The target is a TlpA family protein disulfide reductase from Saccharicrinis aurantiacus, possibly a single domain of it.

Target sequence: MKHLILIIFLSLFLVNSYSQQTNVKSVNINQLKARFENSNDTIFFVNFWATWCKPCVEEMPLIENIQSSFKGIPVKVLLVSLDFKSQLESRLIPFIKENYVQSEVLILDEGNPNEWIPKVDKSWSGAIPACWIYHNKQEVFHEGQVNPKIIDDLLSKSISKQ

The starting binder, a 71-residue minibinder: MKKYKVNFKKIQEAIEELKKKNIHHLSEDELIQEIVEILIEHLSSEYIEDPEEVAEMFYEEIKKYLKEEKQ

Co-folded model of the target and the binder:
Amino acid sequence: MKHLILIIFLSLFLVNSYSQQTNVKSVNINQLKARFENSNDTIFFVNFWATWCKPCVEEMPLIENIQSSFKGIPVKVLLVSLDFKSQLESRLIPFIKENYVQSEVLILDEGNPNEWIPKVDKSWSGAIPACWIYHNKQEVFHEGQVNPKIIDDLLSKSISKQ
Amino acid sequence: MKKYKVNFKKIQEAIEELKKKNIHHLSEDELIQEIVEILIEHLSSEYIEDPEEVAEMFYEEIKKYLKEEKQ
């Protein structure tokens, strides 16, 4: 009985670890927004990036080191890749594994940038990196690289009307 | 203070314009070179670590489009 329980426990652990490392879901902007727009108690830090974007990759350690809470409020990081969906298996997934990317990665499935970019923020030029912070119906948008000061300011703005 | 960023929208627009040209007569190397020139035109050389490697990624996408036209 003890050995059977141990085997089942080990099997569940291995399955969970594998699924977390290789699961990259495809989303359009409406599906992405649906992921967080009904949340009242979590700050969503949404980062737009690509594997071929040097400044995106350079800042990724700072994005991944964002703590799981800010002033007592949970923080969820979403890494939204603009890599080609057709290259998910040949480029994005290998990049995630080789660079030990731990945050949740989504791949964007959209067509014309002129149509979807304004759905995120009308001031967005379409340049990456960029981040979209959501908390309790408040949105903050930032185009360009971040540093610790900028991250703190963005998180602070997302909750400041409380 | 210099902000590092890559204009994804402008690159995609330039690639779509390239696809509208008659590119069937170009060799693989010629098409990769055209993509390198688009990347350099829309970015400072310091924004992309290896422009030729990135151009090959875009070429792979365009190549799939060219295969569909052979039917």

The site includes target Trp52, Cys53 and Pro55, the nonpolar side chains of Leu82, Phe84 and Trp116, and the loop from Gly126 to Ile128, with charged residues such as Arg91 and Glu143 nearby. All structures and binding effects here are computed, not measured. Each step makes replacements in the template, the best binder so far.

What happens when Lys9 goes to Arg and Glu60 to Ser?

Prediction: affinity is about the same, so the template stays. In helix 1, Arg9 keeps the hydrogen bond to target Asn114 and trades contact with Pro113 for a backbone bond to Gly126. In helix 3, Ser60 loses the salt bridge to target Arg91, which may be dispensable.

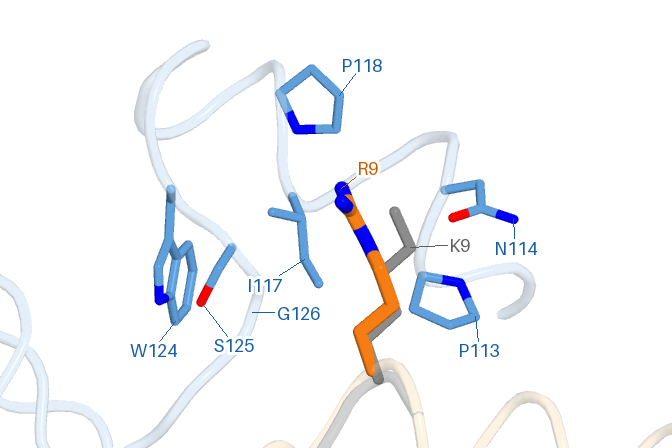
Lys9 to Arg near target Pro113, Asn114 and Gly126, with the old side chain gray, the new orange and target residues blue. The close-ups each come from a single predicted structure, whose polar contacts are dashed; the description keeps to bonds found in a majority of the models.

How does the binder fare with Glu61 to Val and Lys64 to Arg?

Prediction: it is less likely to bind, and both are dropped. These helix 3 residues had hydrogen-bonded to target Ser86, with Glu61 also against Phe84. Valine's side chain cannot make that bond, but the variant has no reliable placement, leaving the cause uncertain.

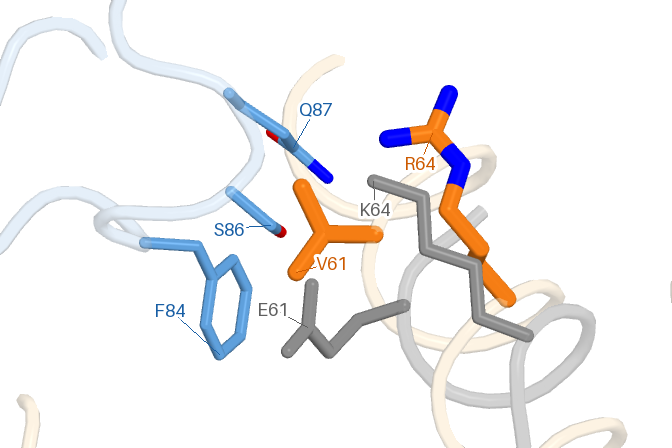
Glu61 to Val and Lys64 to Arg, overlaid on the earlier pose near target Phe84, Ser86 and Gln87.

What about two loop replacements, Asn7 to Lys and Glu49 to Asp?

Prediction: affinity hardly moves, and neither is kept. Position 7 only brushes target Gly126 and Ala127 either way. Asp49 forms a salt bridge with target Lys54, while binder Lys9 leaves Pro113.

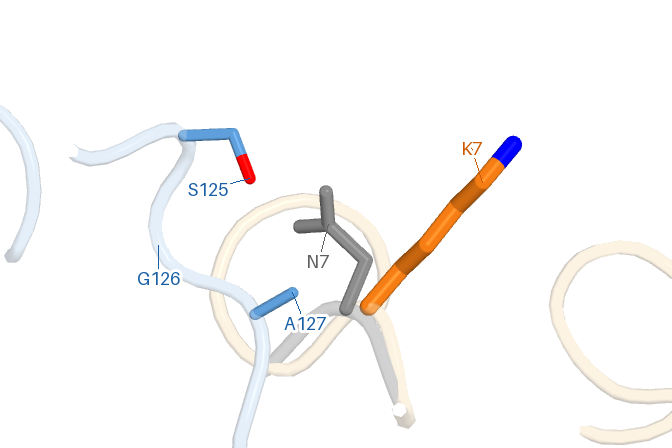
Asn7 to Lys beside target Ser125, Gly126 and Ala127.

What follows from Asn7 to Gly with Val54 to Ile?

Prediction: affinity is much higher, and this becomes the template. The contacts do not explain it. Gly7 barely meets the target, Ile54 in helix 3 only grazes target Trp52 where valine packed, and binder Glu60 loses its salt bridge. Glycine might ease the turn into helix 1, but neither replacement is tested alone.

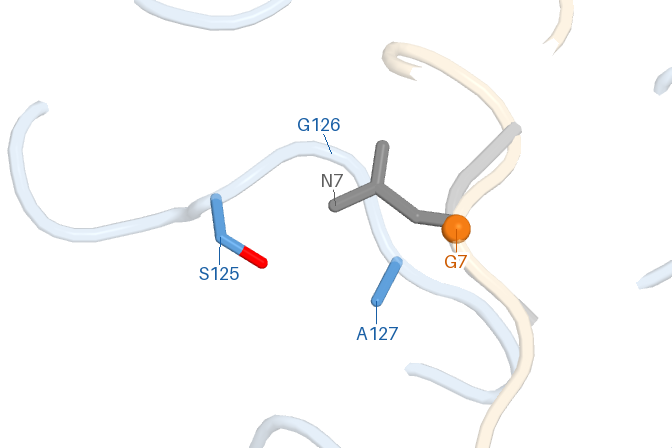
Asn7 to Gly beside target Ser125, Gly126 and Ala127.

Where do Tyr4 to Trp and Glu60 to Met lead?

Prediction: affinity is lower, so both are discarded. Loop residue 4 lies against target Gln145 and bonds to its backbone with either ring, while position 60 just skims Gln87. These unchanged contacts offer no explanation.

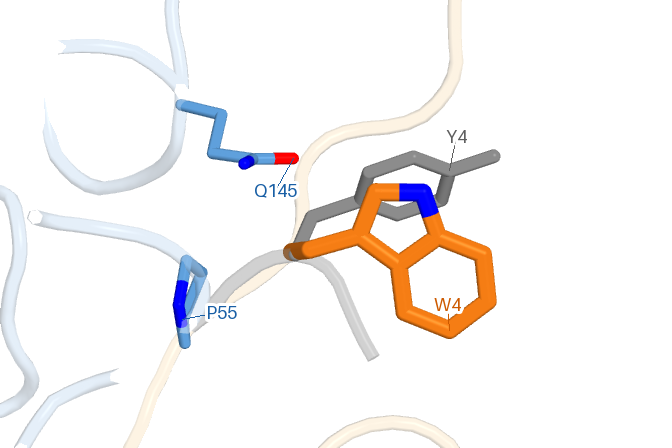
Tyr4 to Trp near target Pro55 and Gln145.

How do Lys5 to Arg and Glu53 to Phe compare?

Prediction: the variant is far less likely to bind and is set aside. Arg5 keeps the loop's salt bridge to target Glu143 but no longer packs against that residue. Phe53, in helix 3, scarcely reaches target Arg91. Swapping an acid for a greasy ring beside that positive charge may be costly, though the contacts change little.

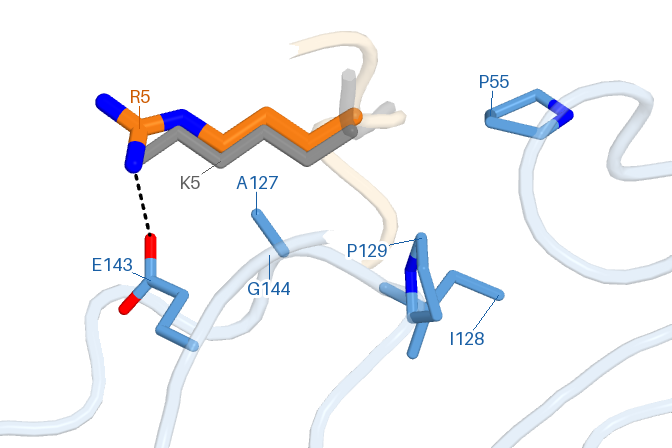
Lys5 to Arg near target Ala127, Glu143 and Gly144.

What comes of Met57 to Ile with Lys64 to Arg?

Prediction: affinity is higher, and both enter the template. In helix 3, Ile57 retains contacts with target Trp52, Gln87 and Arg91 and adds Phe84, suggesting that a branched hydrocarbon fits well between the aromatic rings. Arg64 rests against target Ser86 without lysine's hydrogen bond.

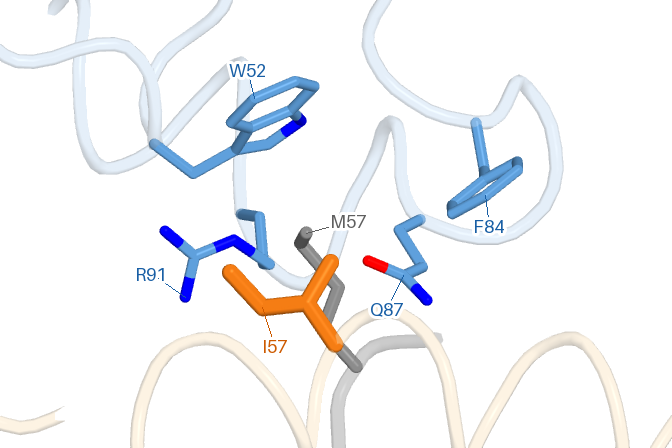
Met57 to Ile among target Trp52, Phe84, Gln87 and Arg91.

And if Gln12 goes to Val while Arg64 returns to Lys?

Prediction: there is no clear change in affinity, and the template stands. Val12, in helix 1, touches target Pro113 as glutamine did. Lys64 regains its bond to Ser86, and binder Glu61 adds one to Gln87. Position 64 seems tolerant, which points tentatively to Ile57 for the previous gain.

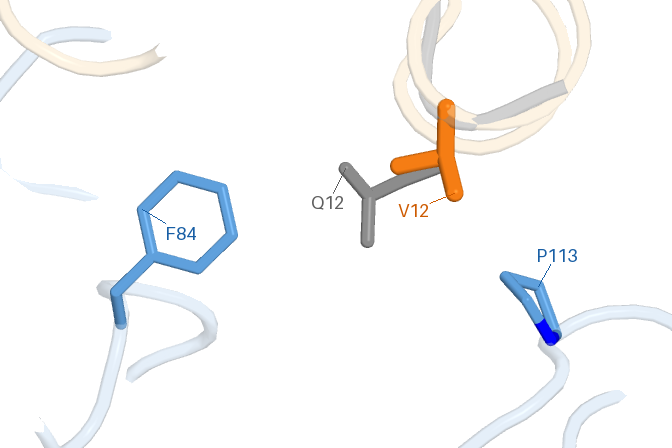
Gln12 to Val near target Phe84 and Pro113.

What is the effect of Val6 to Trp and Ile57 to Gln?

Prediction: binding is much less likely, and neither is carried forward. Loop residue Val6 had nestled among target Trp52, Cys53, Pro55 and Ile128. Tryptophan may crowd that space, and polar glutamine may suit the rings around position 57 poorly. With no trustworthy pose, both ideas remain guesses.

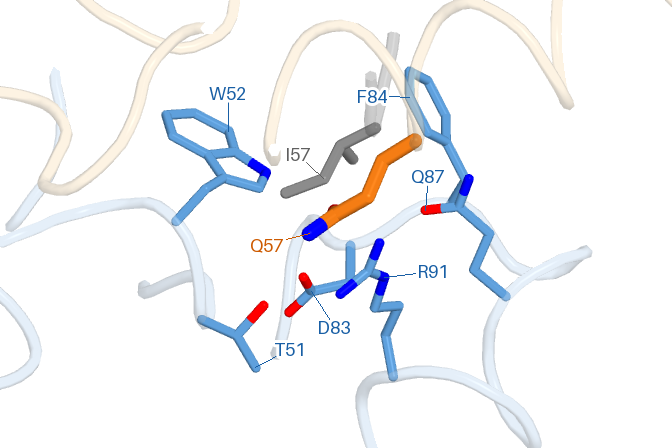
Ile57 to Gln near target Trp52, Phe84, Gln87 and Arg91.

How does the design respond to Glu49 to Gln and Phe58 to Met?

Prediction: affinity falls, and the template is retained. Gln49 exchanges a salt bridge with target Lys54 for hydrogen bonds to the target backbone. In helix 3, Phe58 lay against target Trp52 and Phe84, whereas flexible methionine finds no lasting contact. Binder Tyr47 also loses target Lys54, Pro55 and Glu58.

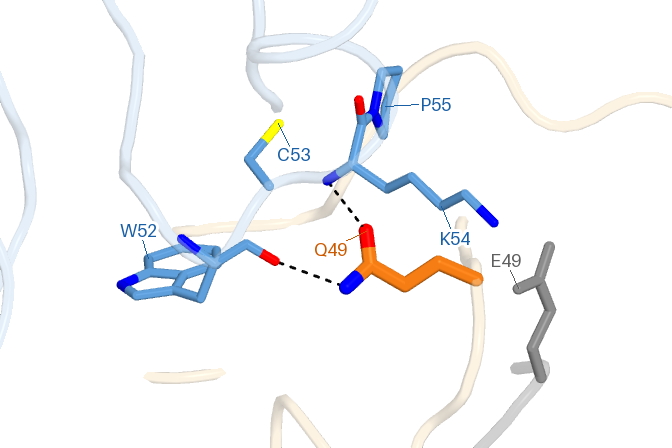
Glu49 to Gln near target Trp52 and Lys54, with the old binder overlaid on the new pose.

What do Lys3 to Phe and Val6 to Phe do in the N-terminal loop?

Prediction: affinity is much lower, so both are left behind. Phe3 gains packing on target Gln145 and Ile150. Phe6 keeps its backbone bond to Ile128 but loses Pro55, and binder Ile11 comes away from Trp52. As with tryptophan, a ring at position 6 may be too bulky.

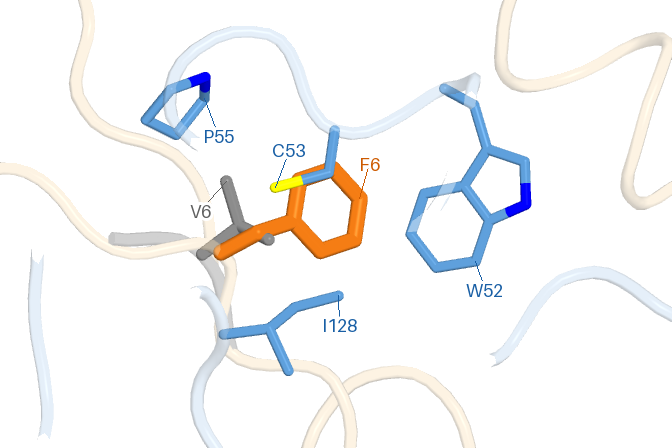
Val6 to Phe among target Trp52, Cys53, Pro55 and Ile128.

What results from Lys5 to Ala with Phe58 to Ile?

Prediction: this binder is far less likely to bind and is not adopted. Ala5 loses the salt bridge to target Glu143 and only grazes its neighbors. Ile58 holds target Phe84 but not Trp52, and binder Tyr47 again loses its contacts. A flat ring at 58 may be needed to span both target rings.

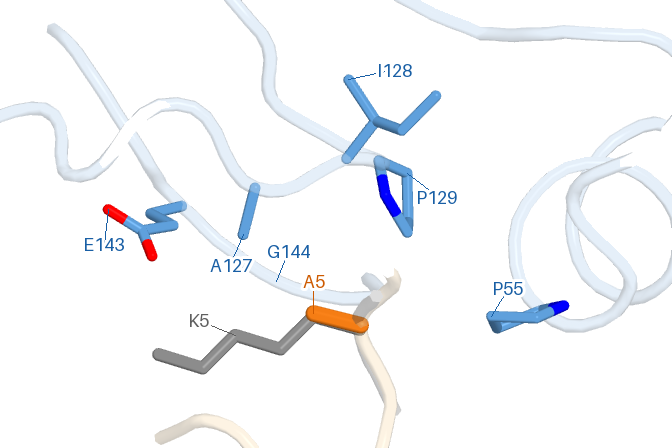
Lys5 to Ala near target Ala127, Ile128 and Glu143.

What happens in helix 1 with Phe8 to Tyr and Gln12 to Met?

Prediction: affinity rises, giving a new template. Tyr8 preserves packing on target Trp52, Leu82, Trp116 and Ile128 and the backbone bond to Gly126, while adding Pro113. Met12 extends from Pro113 to Phe84, which valine did not. Fuller coverage of this nonpolar surface plausibly helps, though the credit cannot be divided.

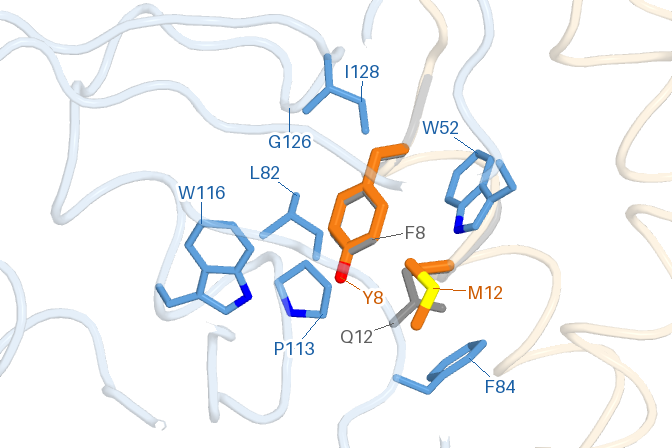
Phe8 to Tyr and Gln12 to Met among target Trp52, Leu82, Phe84, Pro113 and Trp116.

How do Val6 to Ile and Ser45 to Ile fare?

Prediction: affinity is essentially unchanged, so the template remains. Ile6 reaches target Trp52, now out of valine's reach, and loses packing on Ile128 while keeping the backbone bond. Loop position 45 has no stable target contact with either residue.

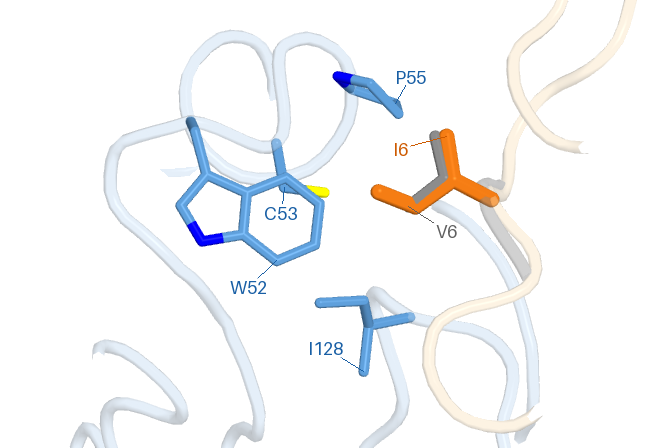
Val6 to Ile among target Trp52, Cys53, Pro55 and Ile128.

What about Lys5 to Pro with Tyr8 to Trp?

Prediction: binding is about equally likely, and neither is taken up. Pro5 packs on target Ala127 and Gly144 without the Glu143 salt bridge, so that bridge appears not to be essential. Trp8 covers the same surface as tyrosine but loses the Gly126 bond, and binder Tyr4 leaves Gln145. Proline's rigidity or the larger ring may compensate.

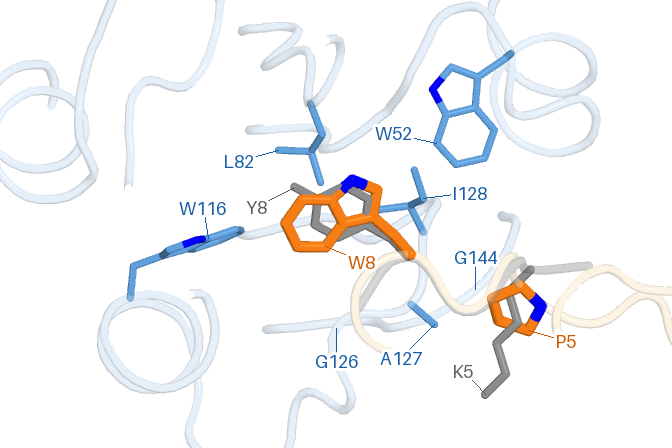
Lys5 to Pro and Tyr8 to Trp near target Trp52, Trp116, Ala127 and Gly144.

Where do Lys3 to Asn and Val6 to Ile leave the binder?

Prediction: affinity stays level, and the template is unchanged. Asn3 faintly touches target Gln145, where lysine had no steady partner. Ile6 keeps valine's contacts and adds target Trp52, again suggesting room for one more carbon.

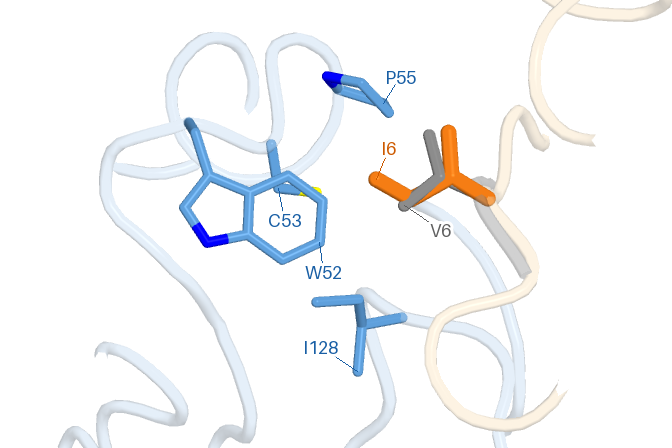
Val6 to Ile, from the Asn3 variant, near target Trp52, Cys53, Pro55 and Ile128.

The best design carries Asn7 to Gly, Phe8 to Tyr, Gln12 to Met, Val54 to Ile, Met57 to Ile and Lys64 to Arg. Its predicted affinity is much higher than the start's, and its interface is modelled with confidence.

Final sequence: MKKYKVGYKKIMEAIEELKKKNIHHLSEDELIQEIVEILIEHLSSEYIEDPEEIAEIFYEEIKRYLKEEKQ

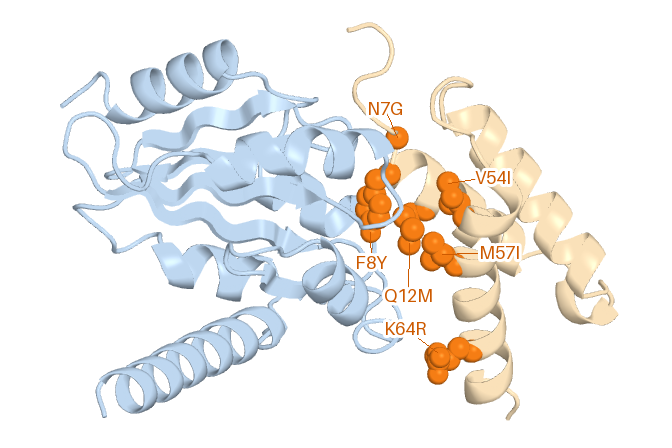
The final complex, with the target pale blue, the binder pale orange and side chains that differ from the start as orange spheres.

The predictions favor a binder that covers the nonpolar surface around target Trp52 and Phe84, with an aromatic ring at binder position 8, methionine at 12, isoleucine at 57 and phenylalanine at 58. They favor valine or isoleucine at 6, in a stretch that bonds to the backbone of target Gln145, Ile128 and Gly126. The Gly7 and Ile54 pair is worth keeping, although its benefit is unexplained.

Around that core, the favored design sets Lys5 against target Glu143, Tyr47 against Glu58, Glu49 against Lys54 and Glu61 against Ser86, while position 64 accepts lysine or arginine. Since replacements came in pairs, the cautions are provisional: avoid rings at 6, nonaromatic residues at 58, glutamine at 57, valine at 61, and alanine or arginine at 5.